# Side-chain changes in a minibinder against an OmpA/MotB domain protein

The target is an OmpA/MotB domain protein from Thiorhodococcus.

Target sequence: MRKTSVRFALAMGFVSAFTLAGCSSVPKNSPPPPAPVPTFTLEGVNFANDSDRLSASADSTLTQAADALKQMPEQPYEVAGYTDSNASDAYNQDLSERRAMRVRSRLIDLGVPGSQLTAKGYGESQPVADNATASGRAANRRVEIRPF

Starting binder: QAVIVGALLAGGSGGSRSRRRLLRRQLRRAEAEARRARRNARSSRDERYYKMYKAIIKLARQQLRKA

Here is the predicted structure of the unmutated complex.
Amino acid sequence: MRKTSVRFALAMGFVSAFTLAGCSSVPKNSPPPPAPVPTFTLEGVNFANDSDRLSASADSTLTQAADALKQMPEQPYEVAGYTDSNASDAYNQDLSERRAMRVRSRLIDLGVPGSQLTAKGYGESQPVADNATASGRAANRRVEIRPF
Amino acid sequence: QAVIVGALLAGGSGGSRSRRRLLRRQLRRAEAEARRARRNARSSRDERYYKMYKAIIKLARQQLRKA
């Protein structure tokens, strides 16, 4: 009882996200999962209203984000653009995509390998704050740099 | 804590005291994760992961000084 249960209880310290899927009958000898990589949220990357133009303060932030990304060039990241809810879905989709591409382009100029980055606009979807308030809308006008 | 929101950027609205408190909390979490990553580093990938966290901590500290 004790020997067999301990060895193949499959309850030992590897109960990871993989094992929680119920498909983690993976052999015990599998290498441990890689450590999670951080997500970058660039909430302070300001665009003028209806613009894809980056401010000077955003450039300092992007320089430092690029330095972090270059430490793990093998880890792909997505530059995800978002808007608030004040315009049509189609308009916001296009604007968010342009903002994401602008940020990606700047990161490449700062030395991030182009193959490490994709860009995608998400429009007004996935709000992080209340669109009914000015401060909430400002928080929703953001770019996220997240592992892909 | 498996994933940390990395870039903490000034520029949003809201009270500066409340934003500084959030940034400090997030910085402490990143510093704890970096210490853990350093202790557990076993491969060159683990070292690159640690270096990435160091760069993020540097960014967060700089933002706190300006806030």

All structures and binding effects described here are computed, not measured.

## Gly11Ser and Leu59Tyr

With Gly11Ser and Leu59Tyr, predicted binding falls far below that of the parent, the starting binder. Binder Leu59, in helix 2, rests against target Gln64, while binder loop residue Gly11 grazes target Asn46. The new design cannot be placed reliably on the target. Tyrosine may be too bulky here, but either change could be responsible.

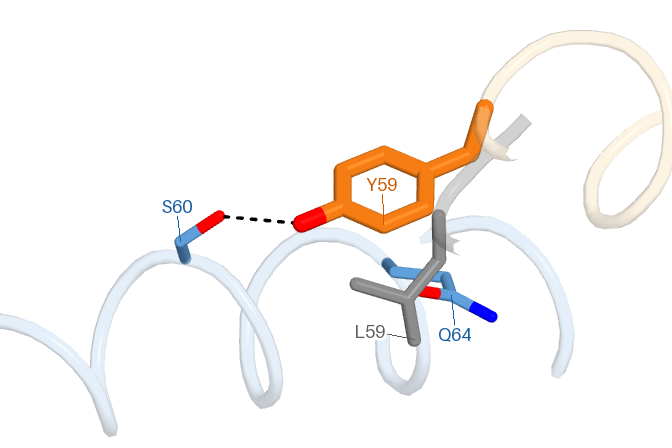
Leu59Tyr beside target Ser60 and Gln64, with the old side chain gray, the new one orange and target residues blue. In every panel, a dashed line is a polar contact in that particular model; the text counts only contacts that most of the models share.

## Ser13Gly and Arg48Tyr

Ser13Gly with Arg48Tyr is predicted to impair binding severely. The parent's Arg48, in helix 2, forms a salt bridge with target Glu74, whereas its loop residue Ser13 only brushes target Ser135. No dependable complex emerges. Neutral tyrosine cannot replace a charge pair, making it the likelier cause.

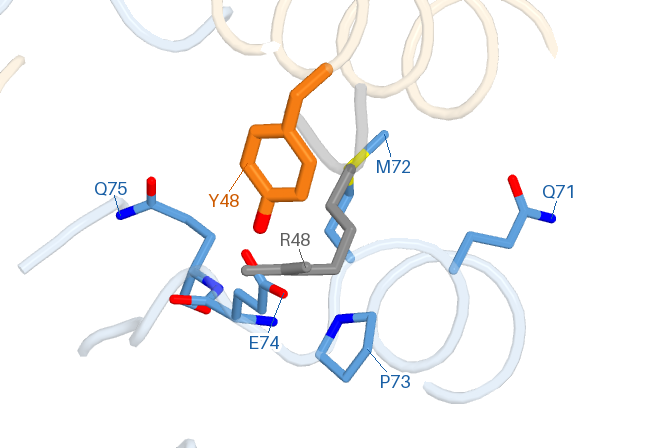
Arg48Tyr with target residues Gln71 through Gln75.

## Arg48Thr and Gln62Asn

Computed binding goes down sharply with Arg48Thr and Gln62Asn. Both shorten polar side chains on binder helix 2. Threonine cannot make the salt bridge to target Glu74, and asparagine may fall short of the hydrogen bond to target Gln64, though the new binding geometry is too uncertain to tell.

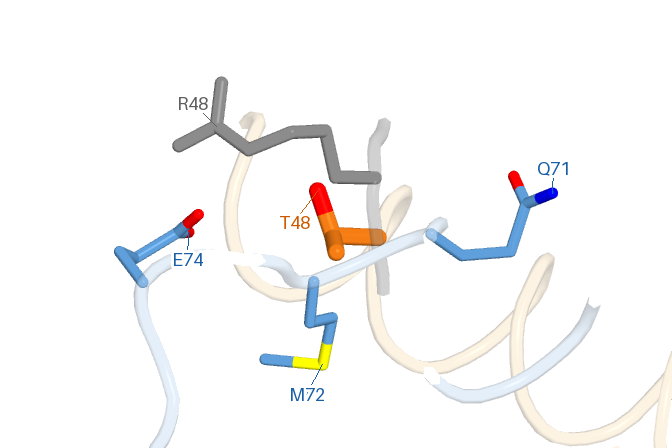
Arg48Thr near target Gln71, Met72 and Glu74.

## Ile4Ala and Tyr49Asp

The design with Ile4Ala and Tyr49Asp is a much poorer predicted binder. The parent's Tyr49, in helix 2, lies against target Ala35, Pro36, Val37 and Met72 and hydrogen-bonds to the Pro36 backbone. Binder loop residue Ile4 merely skims target Thr39. The new complex is unreliable, plausibly because a small, charged aspartate suits the tyrosine's nonpolar site poorly.

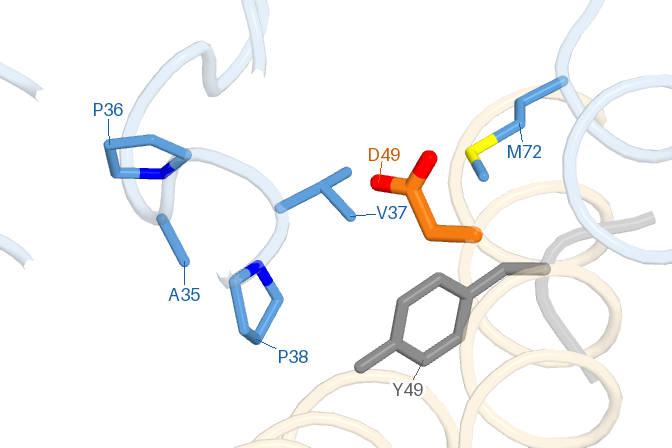
Tyr49Asp with target Ala35 through Pro38 and Met72.

## Leu9Met and Arg48Lys

Leu9Met and Arg48Lys together reduce predicted binding. Binder loop residue Leu9 has only marginal contact with target Thr41 and Glu43. Lysine keeps the positive charge that pairs with target Glu74, which may explain a milder loss than with tyrosine or threonine. It lacks arginine's reach and forked tip, however, and the design finds no convincing placement.

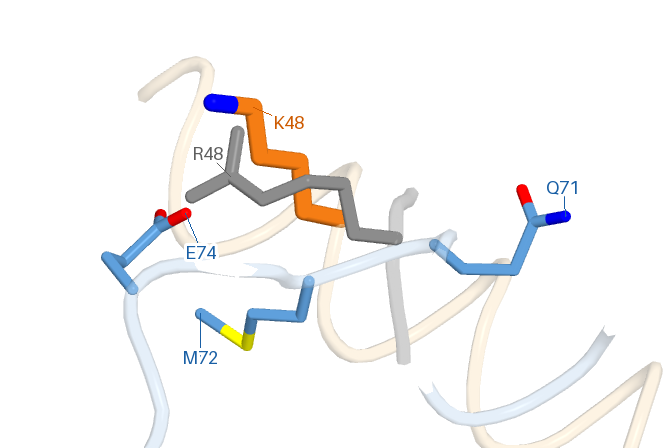
Arg48Lys near target Gln71, Met72 and Glu74.

## Arg45Lys and Tyr49Asn

Predicted binding is greatly reduced by Arg45Lys with Tyr49Asn. In the parent, both helix 2 residues lean on target Met72, and the new contacts cannot be assigned with confidence. Asparagine is neutral, so losing the binder's aromatic ring may be costly even when no charge is introduced, although the lysine could contribute.

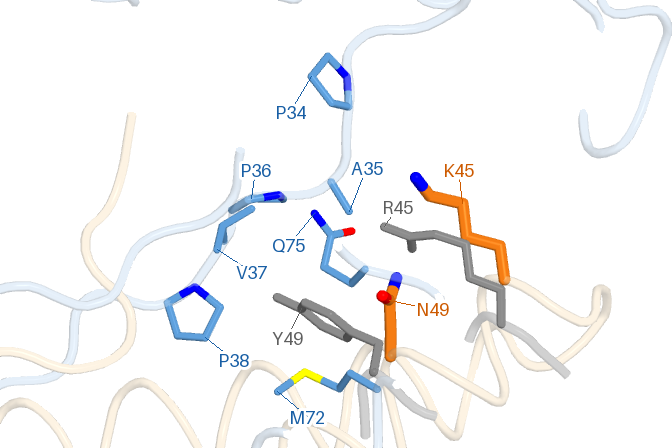
Tyr49Asn and Arg45Lys with target Pro34 through Pro38, Met72 and Gln75.

## Ala55Ile

Ala55Ile is predicted to improve binding, and this design becomes the parent. On binder helix 2, alanine reaches only target Ala68, while isoleucine also covers Asp67 and Gln71. The larger side chain probably fills unused space against the target helix. Nearby, binder Arg45 gains a salt bridge to target Glu74, and target Gln71 gains a backbone hydrogen bond from binder Arg48 and packing from binder Met52.

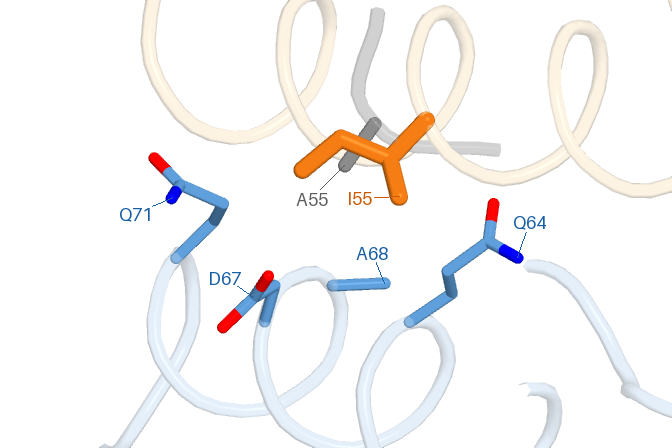
Ala55Ile with target Gln64, Asp67, Ala68 and Gln71.

## Val3Phe and Ser13Thr

Val3Phe and Ser13Thr leave predicted binding essentially unchanged, so neither is kept. In the binder's loop, position 3 trades packing on target Pro36 for a hydrogen bond between its backbone and that of target Thr39, and position 13 loses its faint contact with target Ser135. These effects may roughly cancel.

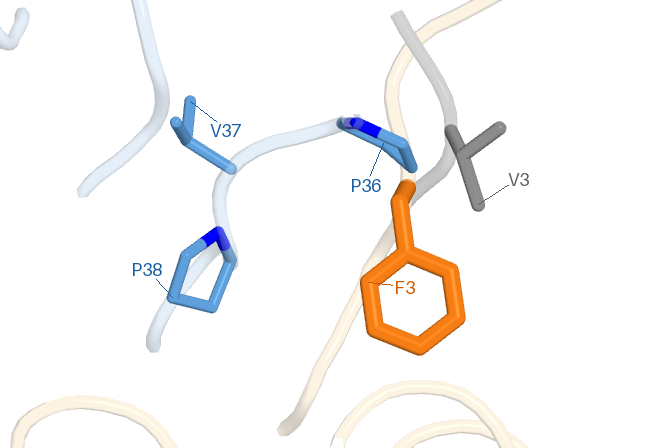
Val3Phe beside target Pro36, Val37 and Pro38.

## Ala32Arg

Computed binding stays about level with Ala32Arg, and the parent is retained. Neither side chain at this helix 1 position holds a contact with the target. The binder shifts and its Leu9 settles against target Thr41, with no evident benefit.

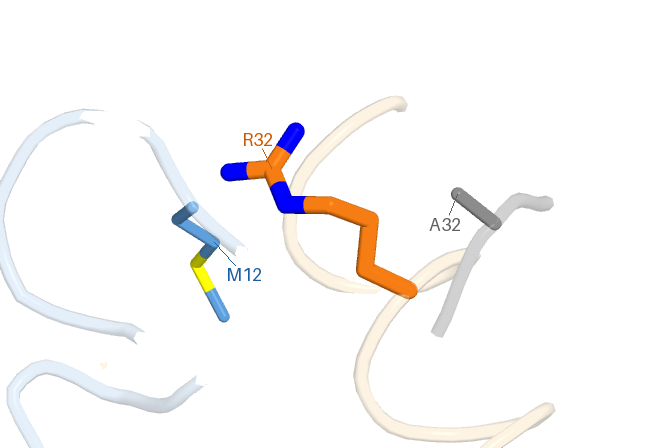
Ala32Arg with target Met12.

## Arg45His and Met52Phe

Arg45His with Met52Phe gives a poorer predicted binder. Histidine loses the salt bridge to target Glu74 and scarcely reaches Met72. The parent's Met52, in helix 2, nestles among target Pro38, Phe40, Ala68, Leu69, Gln71, Met72 and Tyr77, but phenylalanine misses Leu69 and Tyr77. The binder moves, and its Tyr49 lets go of target Pro36 and Val37. A rigid ring may fit less well than flexible methionine, though the lost charge could matter as much.

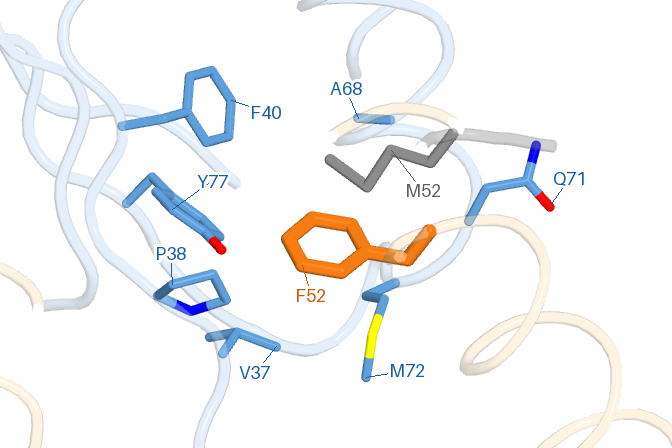
Met52Phe among target Val37, Pro38, Phe40, Ala68, Gln71, Met72 and Tyr77.

## Gly15Met and Glu33Val

Computed binding goes up with Gly15Met and Glu33Val, and both pass into the new parent. On binder helix 1, valine sits against target Pro36, which glutamate hardly touches, and a nonpolar side chain plausibly suits the proline ring better. Binder loop position 15 has no lasting target contact before or after, but could act indirectly. Binder Arg19 also gains contact with target Ala139, while binder Arg45 stops packing against target Met72.

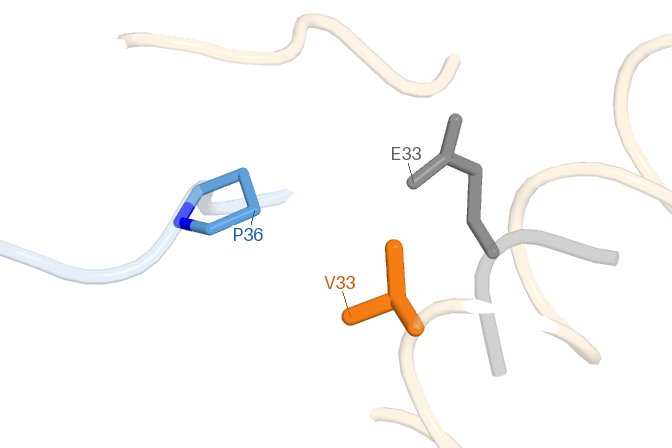
Glu33Val beside target Pro36.

## Gly11Lys and Tyr49Trp

Gly11Lys plus Tyr49Trp is predicted to impair binding. Tryptophan contacts target Val37 and Met72 but gives up Ala35 and Pro36, including the backbone hydrogen bond. The lysine only grazes target Ser57. Gains elsewhere, such as a backbone hydrogen bond from binder Ala10 to target Glu43, do not compensate. Tyrosine's shape and hydroxyl may therefore matter beyond its being aromatic.

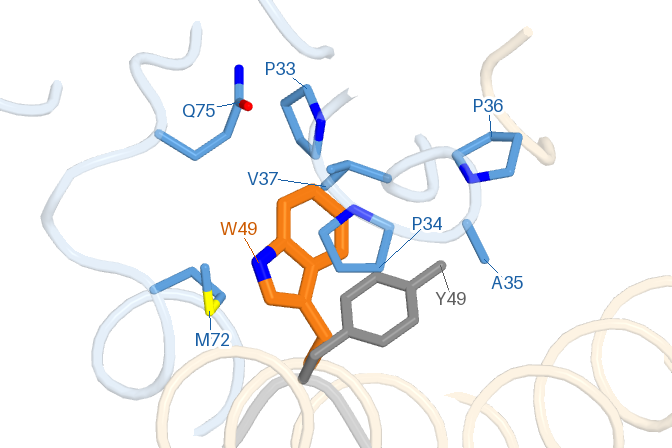
Tyr49Trp with target Pro33 through Val37, Met72 and Gln75.

## Gln26Glu and Arg45Met

With Gln26Glu and Arg45Met, predicted binding drops steeply. Methionine only brushes target Met72 and Glu74, and arginine's salt bridge to Glu74 is gone. Binder position 26, in helix 1, makes no sustained target contact in either form, so the lost charge pair is the simpler explanation.

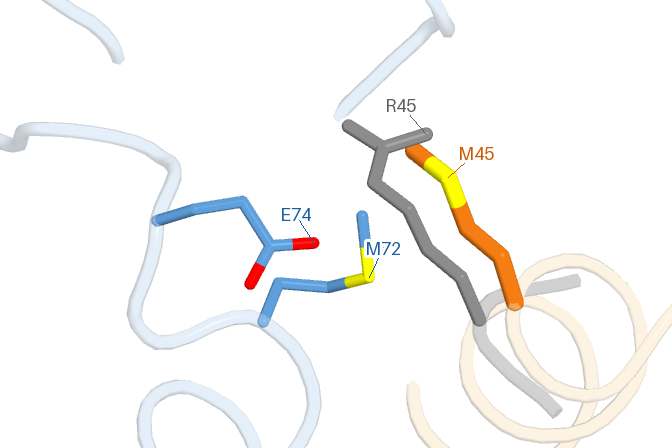
Arg45Met near target Met72 and Glu74.

## Val5Asp and Gln62Ser

Val5Asp and Gln62Ser make a far poorer predicted binder. The parent's loop pairs with a target strand through backbone hydrogen bonds, binder Val5 to target Thr39 and binder Ala7 to target Thr41. These disappear as the binder shifts, perhaps because aspartate favors strand geometry less than valine does. Serine also loses the hydrogen bond to target Gln64, so either change may contribute.

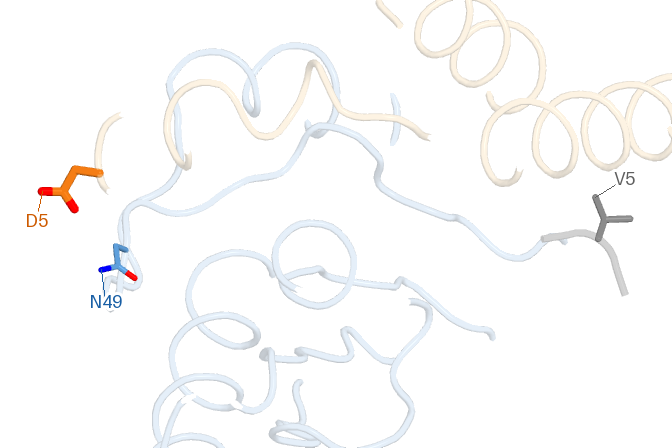
Val5Asp with target Asn49, the old binder overlaid on the new pose.

## Arg17Pro and Ile56Val

Predicted binding is improved by Arg17Pro with Ile56Val, making this design the parent. On binder helix 2, valine keeps isoleucine's contacts with target Pro38 and Phe40, while position 17 in helix 1 has no regular target partner either way. Binder Met52 gains target Val37, and binder Arg19 leaves target Ala139. The contacts do not clearly explain the gain or assign it to either change.

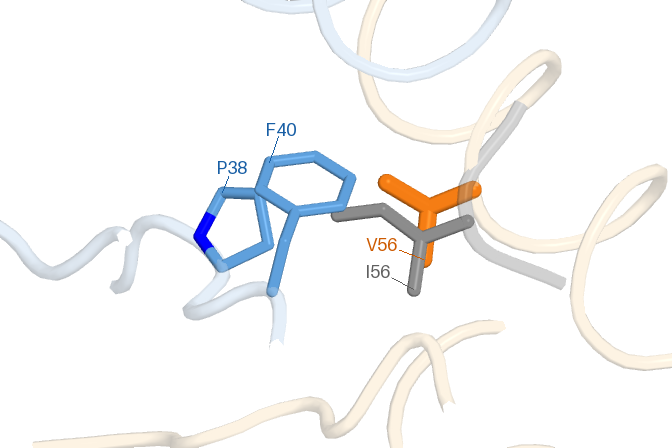
Ile56Val beside target Pro38 and Phe40.

## Leu22Ile

Leu22Ile has little effect on computed binding and is not carried forward. Neither isomer engages the target from this site on binder helix 1, which fits the neutral result.

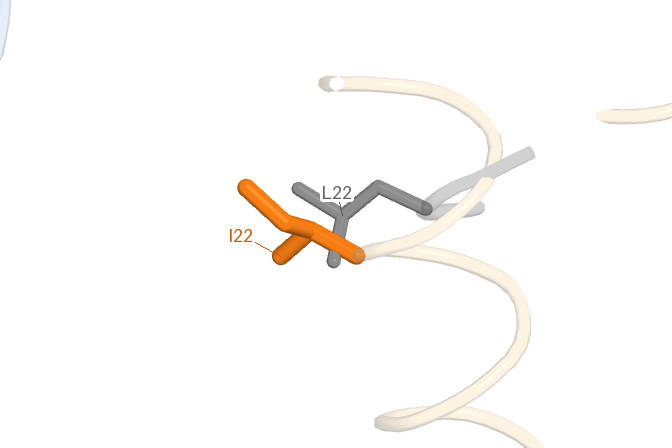
Leu22Ile, with no target residue near enough to draw.

## Lys51Glu

With Lys51Glu, predicted binding is about the same, and the parent stays. Both side chains lie against target Gln71 from binder helix 2. Tolerance of a reversed charge suggests that this contact relies on the side chain's carbon stem more than its tip.

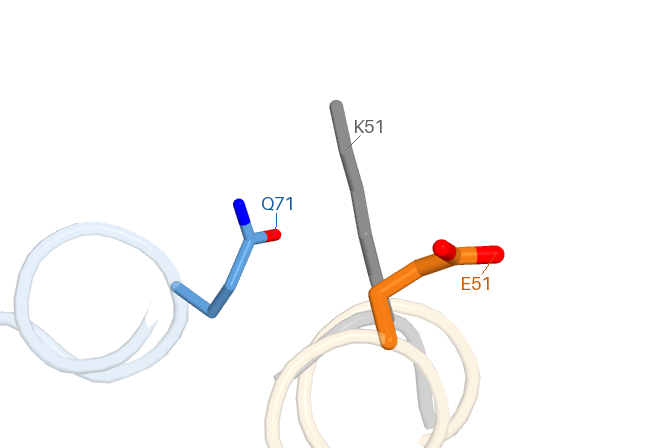
Lys51Glu beside target Gln71.

## Val56Gly

Val56Gly sends computed binding down sharply. Without a side chain, this helix 2 position loses target Pro38 and barely reaches Phe40. The binder shifts, and target Pro36 loses both the packing from binder Val33 and the hydrogen bond from binder Tyr49. Because the change is made alone, it is good evidence that nonpolar bulk here helps seat the modelled interface.

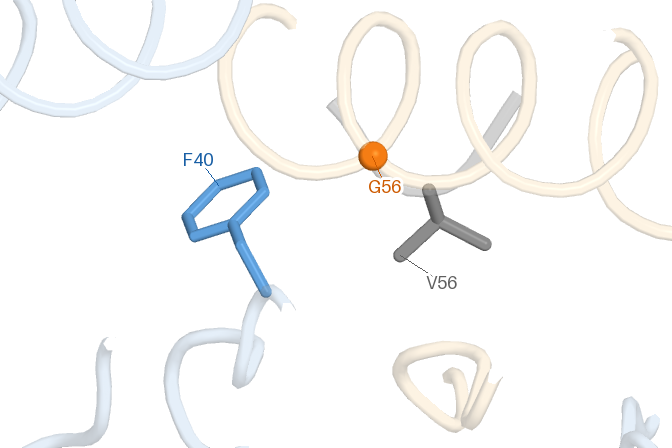
Val56Gly with target Phe40, the old binder overlaid on the new pose.

## The resulting binder

The best design carries Gly15Met, Arg17Pro, Glu33Val, Ala55Ile and Ile56Val. It is a far better predicted binder than the start, and its interface is modelled with confidence.

Final sequence: QAVIVGALLAGGSGMSPSRRRLLRRQLRRAEAVARRARRNARSSRDERYYKMYKIVIKLARQQLRKA

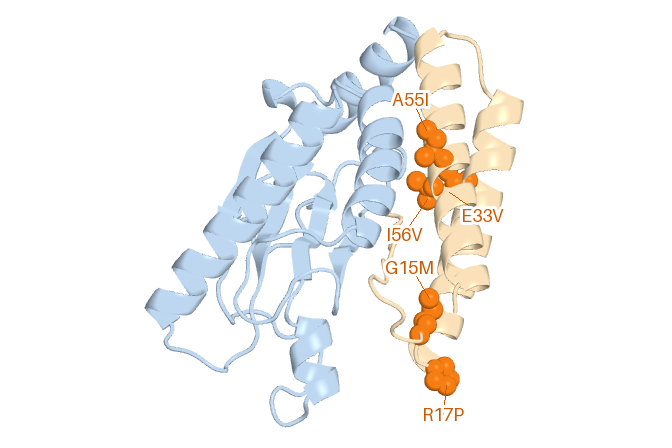
The whole final complex, with the target pale blue, the binder pale orange and side chains that differ from the start as orange spheres.

## What this target wants from a binder

The predictions favor a largely nonpolar face on binder helix 2. Isoleucine at 55 covers target Gln64, Asp67 and Ala68, and a branched side chain at 56 covers target Pro38 and Phe40. Binder Met52 fits between the target's proline-rich loop and its helix, while binder Leu59 meets target Phe40 and Gln64. Target Pro36 is a focal point, contacted by binder Val33, Tyr49 and Tyr53, with both tyrosines hydrogen-bonding to its backbone.

Around this core, the models favor binder arginines at 45 and 48 for target Glu74, and glutamine at 62 for target Gln64. Binder positions 22, 32 and 51 tolerate the changes tried.

The predictions argue against glycine at binder position 56. Less directly, since those changes come in pairs, they also argue against aspartate at 5, aromatic rings at 52 or 59, shortening Gln62, and replacing Tyr49, Arg45 or Arg48.